# Side-chain changes in a minibinder against a Bacillota four-helix bundle copper-binding protein

Target, the copper-binding protein: MGVLSTSPSNMDFCIETCVKCARACEECSTACLQEPDVQARVKCLQMLTDCAEMCLQSVALMSRNSSFSAQHCQLCAAICEACAVECEKFKDDHCQECAKICRECAESCRKMAS

Starting minibinder, 70 residues: MARSAEEEYREAMRNFFRSAREEIRREFPEDSEEVRELLALLERAADGDDESMARAHRRFIDFLRRPARR

Here is the predicted structure of the unmutated complex.
């Protein structure tokens, strides 16, 4: 819930989902760095970083009611899907949960962009 | 399509740069040096590698966060 919102909207929900996704990506990245197979996770780590940054930028644009929000959310949905696919390659709970959150975020971003 | 989600993300980034250039031209019709430099960066990034796309995206976001121009 934001400081200006009094009623939920597609944008308000998308903002909250993007924050959750960015947090999940950063937490997942931190956990992946502790795994013994970290060298096999380089691509996953790169996607997690890019996805978290993209989600936070979407939050900023939507929170400012920017005319670029819908276009940026379309891009955000695409990276969230790519990140989810990458995370799903690893059976750890943190990777699987992050992938689920990324897919939820991608869906929310697609609705915002439509 | 047999293409990966990663390839779809790269294409989405290219489409974003093309549509963002069009919107910047509409939002900032007065031709300043800063706007010209941004448009050129986005144009090059649409045909560039992953690093140039990442740089262009960061520059675009920074442009939108700056205070009003004088």
């Amino acid at each position: 819930m934001g400081v200006l919102s009094t009623s939920p909207s597609n944008m308000d929900f998308c903002i909250e989902t993007c924050v959750k996704c960015a947090r999940a990506c950063e937490e997942c990245s931190t956990a992946c760095l502790q795994e013994p197979d970290v060298q096999a996770r380089v691509k996953c780590l790169q996607m997690l970083t890019d996805c978290a940054e993209m989600c936070l930028q979407s939050v900023a644009l939507m929170s400012r009611n920017s005319s670029f929000s819908a276009q940026h959310c379309q891009l955000c949905a695409a990276i969230c899907e790519a990140c989810a696919v990458e995370c799903e390659k690893f059976k750890d709970d943190h990777c699987q949960e992050c992938a689920k959150i990324c897919r939820e975020c991608a869906e929310s971003c697609r609705k915002m962009a439509s | 399509m047999a293409r990966s989600a990663e390839e779809e993300y790269r294409e989405a980034m290219r489409n974003f740069f093309r549509s963002a250039r069009e919107e910047i031209r509409r939002e900032f019709p007065e031709d300043s040096e800063e706007v010209r430099e941004l448009l050129a960066l986005l144009e090059r990034a649409a045909d560039g590698d992953d690093e140039s796309m990442a740089r262009a995206h960061r520059r675009f976001i920074d442009f939108l966060r700056r205070p009003a121009r004088r």

The site was largely helical. Binder helix 1 ran from target Val85 and Ala82, past Leu75 and Gln71, to Phe68 and the loop residue Ser67. Binder helix 3 met target Met54, Gln57, Arg64, Phe68 and His72. All structures and outcomes here were computed, and none was checked by experiment.

Each variant was built on and compared with the baseline, the best design up to that point.

## Glu23→Gln

Glu23→Gln was expected to enhance affinity and became the baseline. On helix 1, the glutamate had simply rested against target Phe68. Glutamine kept that contact and hydrogen-bonded to target Gln71 and Ser67, including the serine's backbone, plausibly because an amide can donate as well as accept. The backbone of binder Ala20 also bonded to Gln71.

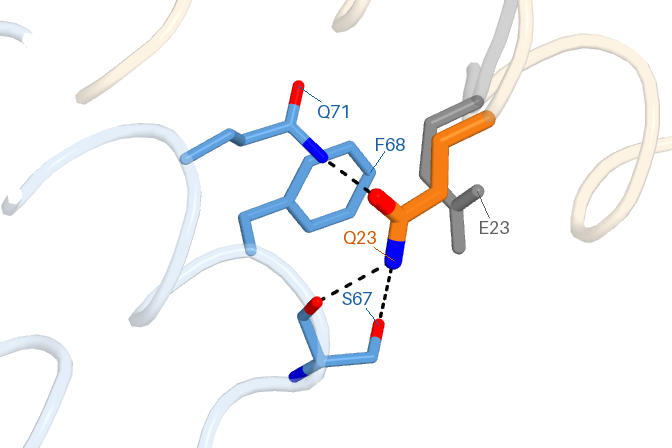
Glu23→Gln, with the old side chain gray, the new one orange, and target Ser67, Phe68 and Gln71 blue. In every panel, a dashed line is a polar contact in that particular model; a bond that most other predictions lack is treated as absent in the text.

## Ala12→Ile

The calculation strongly disfavored Ala12→Ile. This helix 1 alanine had only grazed target Leu75 and Ala78, and with isoleucine the binder could not be placed reliably. There may have been little room for a branched side chain.

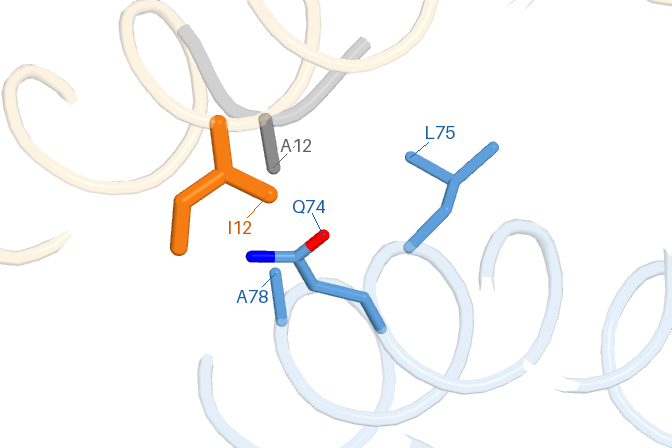
Ala12→Ile beside target Gln74, Leu75 and Ala78.

## Phe16→Tyr

Phe16→Tyr had a large negative predicted effect. The helix 1 ring had lain against target Gln71, His72 and Leu75. Tyrosine gave no dependable model of the complex, perhaps because its hydroxyl was hard to bury there.

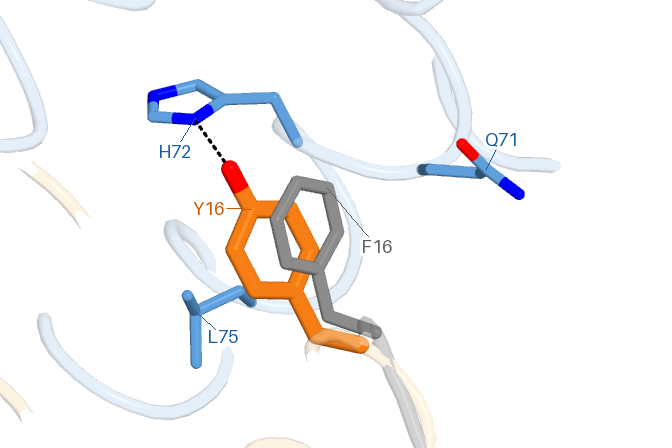
Phe16→Tyr with target Gln71, His72 and Leu75.

## Ser19→His + Arg65→Asp

Together, Ser19→His + Arg65→Asp were expected to reduce affinity sharply. On helix 3, Asp65 replaced a like-charge pairing with a salt bridge to target Arg64. On helix 1, His19 kept serine's hydrogen bond to target Gln71 and pressed against that residue, while binder Ala20 and Gln23 lost their bonds to it. Crowding by histidine may have outweighed the salt bridge, though neither change was tested alone.

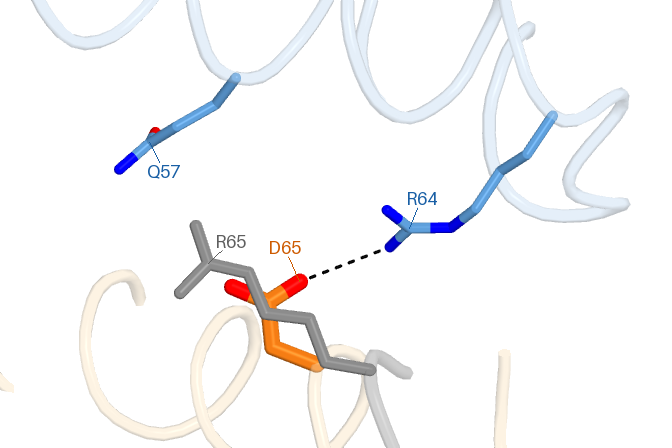
Arg65→Asp near target Gln57 and Arg64.

## Ile24→Glu

Ile24→Glu was heavily disfavored by the calculation. The helix 1 isoleucine had leaned on target Phe68, and glutamate left the binding mode uncertain. A carboxylate was probably costly to desolvate against that ring.

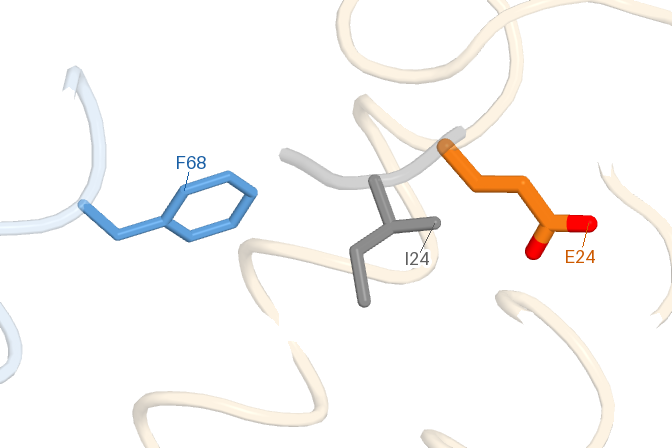
Ile24→Glu laid onto the earlier design's pose, beside target Phe68.

## Ala20→Asn

The predicted effect of Ala20→Asn was negative. Alanine had bonded to target Gln71 through its backbone; asparagine also bonded to Gln71 and reached target Phe68. Its helix 1 neighbor Ser19 lost its own bond to Gln71, however, suggesting competition for one partner.

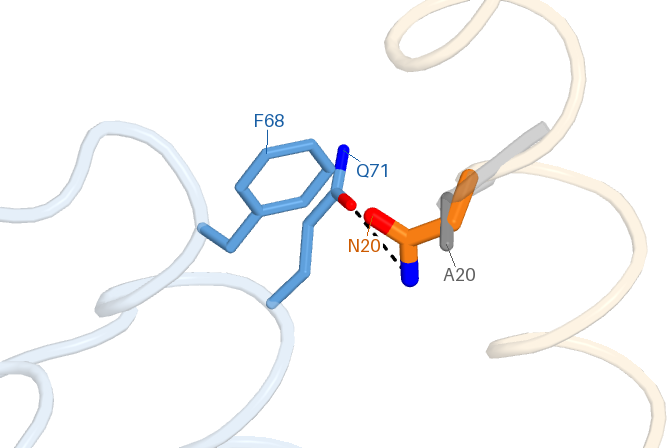
Ala20→Asn with target Phe68 and Gln71.

## Tyr9→Arg

Tyr9→Arg left predicted affinity about the same and was not kept. From helix 1, tyrosine had covered target Met54, Leu75, Ala78 and Ile79, whereas arginine lay along Ile79 and Ala82. Its aliphatic stem may have stood in for the ring.

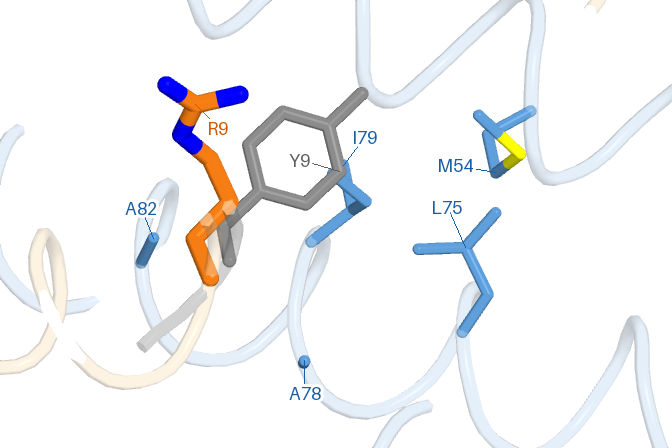
Tyr9→Arg among target Met54, Leu75, Ala78, Ile79 and Ala82.

## Gln23→Val + Phe60→Asn

A large loss of affinity was predicted for Gln23→Val + Phe60→Asn. Both original residues, on helices 1 and 3, had touched target Phe68, and the variant had no trustworthy placement. Valine lacks the amide that bonded to target Ser67 and Gln71, and asparagine lacks the ring, so either could have been responsible.

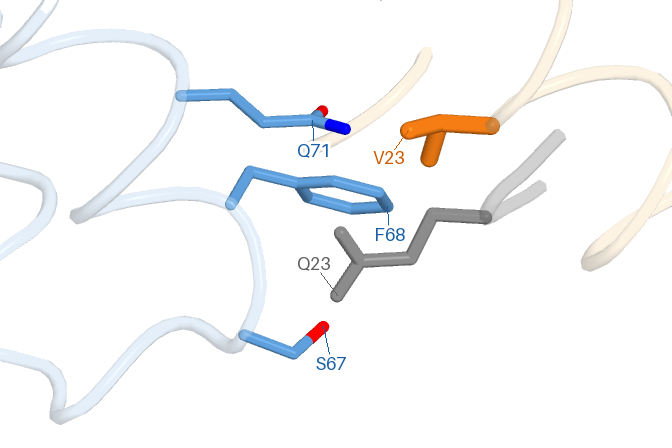
Gln23→Val beside target Ser67, Phe68 and Gln71.

## His57→Ala

His57→Ala was expected to reduce affinity greatly. The helix 3 histidine had contacted target Met54 and His72 and hydrogen-bonded to the latter. With alanine the complex was poorly defined, presumably because a methyl supplied neither the bulk nor the bond.

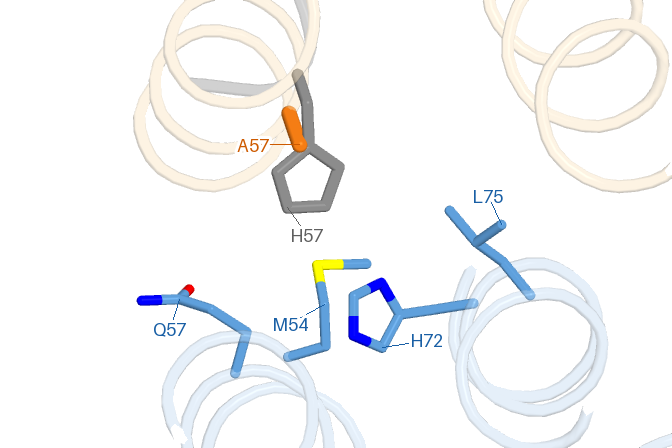
His57→Ala with target Met54, Gln57, His72 and Leu75.

## Tyr9→Ile + Leu64→Val

The calculation was indifferent to Tyr9→Ile + Leu64→Val, so the baseline stood. Ile9 kept target Ile79 but traded tyrosine's other partners for Met47 and Ala82, while binder Ala5 lost target Ala82 and Val85. On helix 3, valine still reached target Phe68. Gains and losses may have canceled.

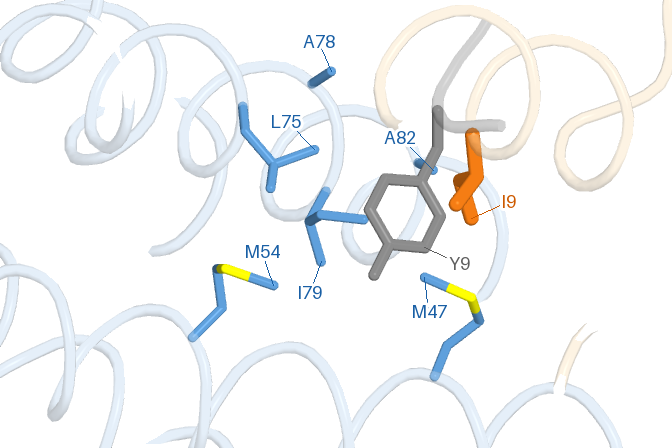
Tyr9→Ile among target Met47, Met54, Leu75, Ala78, Ile79 and Ala82.

## Ala20→Ser + Arg65→Asp

Ala20→Ser + Arg65→Asp had a positive predicted effect, and both joined Gln23 in the baseline. Ser20 only brushed target Phe68 and Gln71, without alanine's backbone bond. Asp65 again formed a salt bridge to target Arg64, although binder Arg70 now approached that same positive charge. The charge reversal seemed the likelier cause, but the pairing left the credit unresolved.

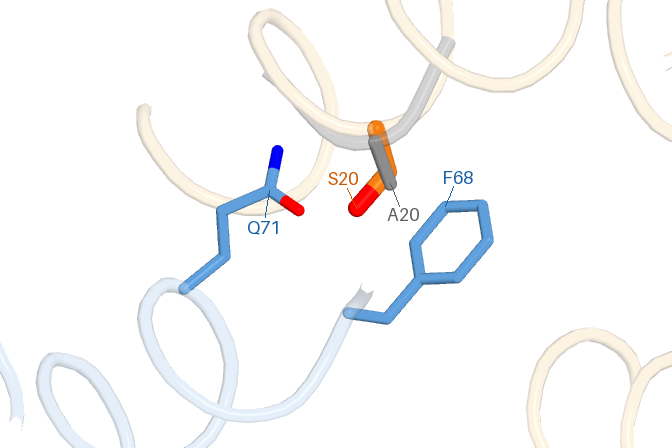
Ala20→Ser beside target Phe68 and Gln71.

## Ala12→Val + Arg58→Leu

Ala12→Val + Arg58→Leu was strongly disfavored by the calculation, and no convincing complex emerged. Ala12 had sat against target Leu75, and Arg58 on helix 3 had formed a salt bridge with target Glu53. Added branching, lost charge pairing or both could have mattered.

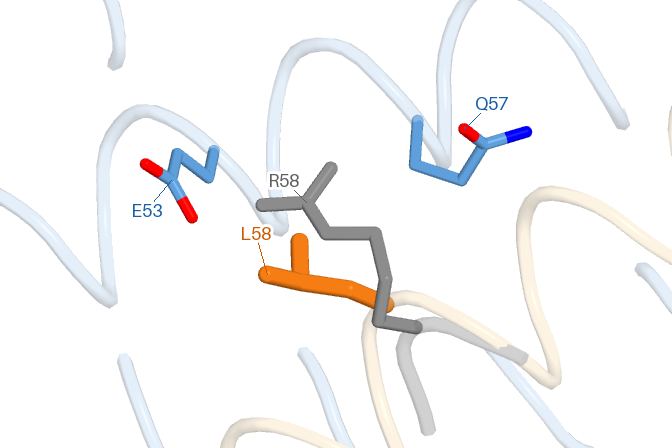
Arg58→Leu near target Glu53 and Gln57.

## Ala12→Ile in the Ser20, Asp65 background

On this baseline too, Ala12→Ile was expected to reduce affinity sharply. Isoleucine kept target Leu75 and added Ala78, but binder Tyr9 lost target Met54, and binder Gln23 lost a bond to target Ser67. The extra bulk may have shifted helix 1.

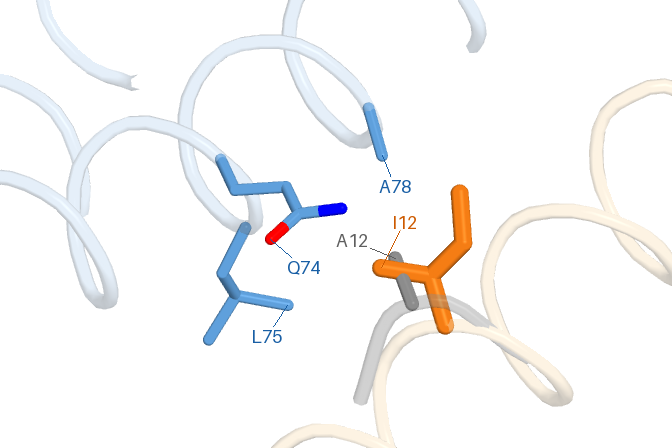
Ala12→Ile with target Gln74, Leu75 and Ala78.

## Asp65→Trp

The predicted effect of Asp65→Trp was strongly negative. Tryptophan lay against target Ala60 and Arg64 but gave up the salt bridge. Even with binder Arg70 no longer near Arg64, nonpolar contact appeared a poor substitute for opposite charge.

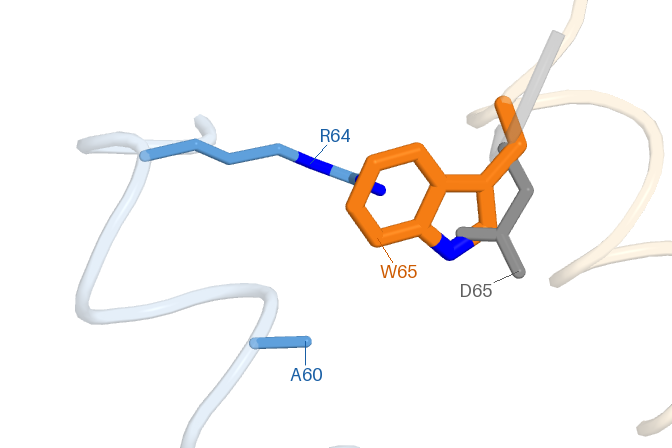
Asp65→Trp beside target Ala60 and Arg64.

## Met13→Leu

Met13→Leu made no appreciable difference to predicted affinity and was not adopted. Both side chains reached target Leu75 from helix 1, as one might expect of similarly sized hydrophobic residues.

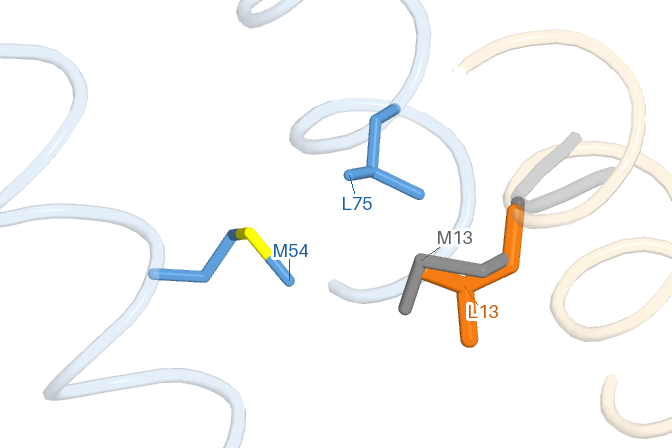
Met13→Leu near target Met54 and Leu75.

## Asp65→Val

The calculation disfavored Asp65→Val. Valine touched target Arg64 and bonded to it through the backbone, while binder Ser20 and Leu64 gained contacts with target Phe68 and Leu61, respectively. These apparently did not repay the lost salt bridge.

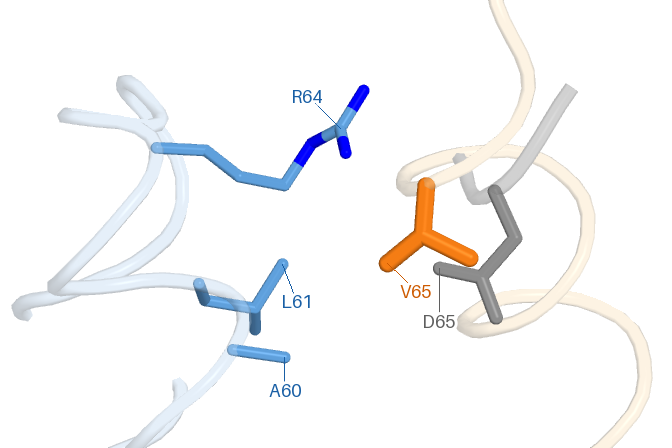
Asp65→Val with target Ala60, Leu61 and Arg64.

## Ala54→Met + Asp62→Ala

Ala54→Met + Asp62→Ala was about neutral in the calculation and was not carried forward. Neither helix 3 position had contacted the target consistently. The new methionine reached target Asp50, Glu53 and Met54, while binder Ala62 stayed clear. The contacts did not explain why this brought no gain.

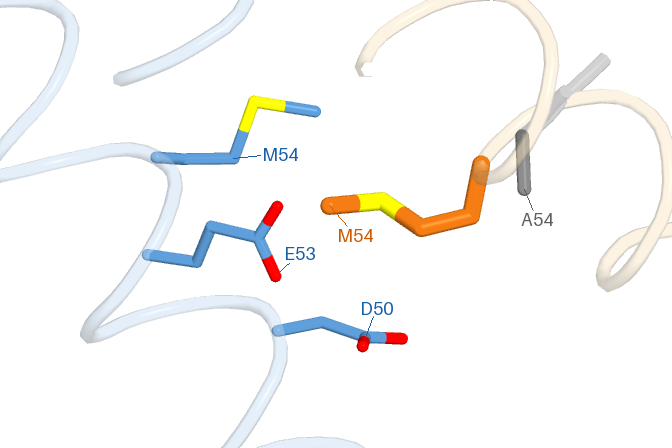
Binder Ala54→Met beside target Asp50, Glu53 and Met54.

## Ile61→Ala

Ile61→Ala was expected to reduce affinity. Alanine on helix 3 still met target Gln57, but binder Tyr9 lost target Met54. The smaller side chain probably supported the interface less well.

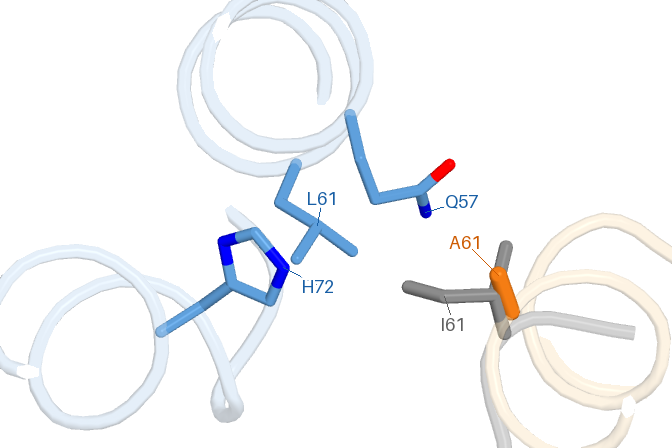
Ile61→Ala with target Gln57, Leu61 and His72.

## Arg3→Leu + Ser52→Glu

Predicted affinity was essentially unchanged by Arg3→Leu + Ser52→Glu, and the baseline remained. Neither position, in the N-terminal loop and helix 3 respectively, had a lasting target contact before or after.

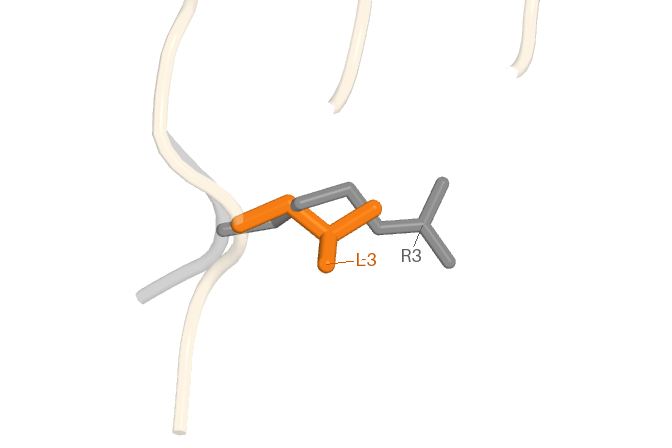
Arg3→Leu, with no target residue close enough to draw.

## The design with Glu23→Gln + Ala20→Ser + Arg65→Asp

The best design carried these three changes. The calculation strongly favored it over the start and modeled its interface with confidence.

Final sequence: MARSAEEEYREAMRNFFRSSREQIRREFPEDSEEVRELLALLERAADGDDESMARAHRRFIDFLDRPARR

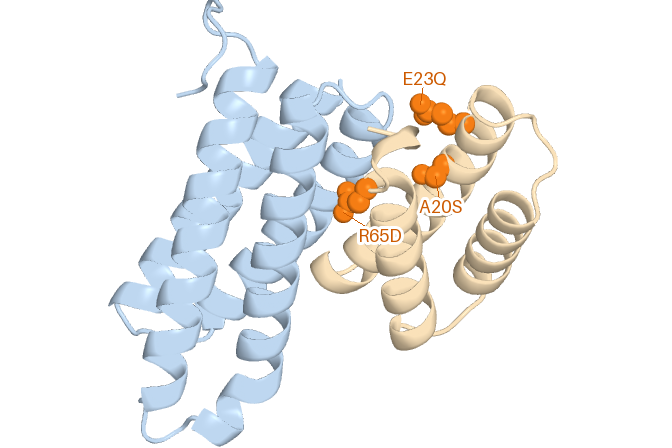
The final complex, with the target pale blue, the binder pale orange, and the side chains changed from the start as orange spheres.

## What this target wants from a binder

The predictions favored hydrophobic cover for target Leu75 and Phe68. Around Leu75, this meant a small binder Ala12, methionine or leucine at 13, and phenylalanine rather than tyrosine at 16. Around Phe68, it meant binder Ile24, probably Phe60, and an aliphatic residue at 64. Binder His57 and Ile61 were both preferred to alanine, whereas position 9 tolerated quite different side chains.

Among polar contacts, the predictions favored glutamine at binder position 23, bridging target Ser67 and Gln71, apparently with small neighbors at 19 and 20. Opposite target Arg64, they preferred aspartate at binder position 65 to valine or tryptophan. They argued against enlarging binder position 12, putting a carboxylate at 24 or crowding target Gln71, and added contacts alone were no guide to better predicted affinity.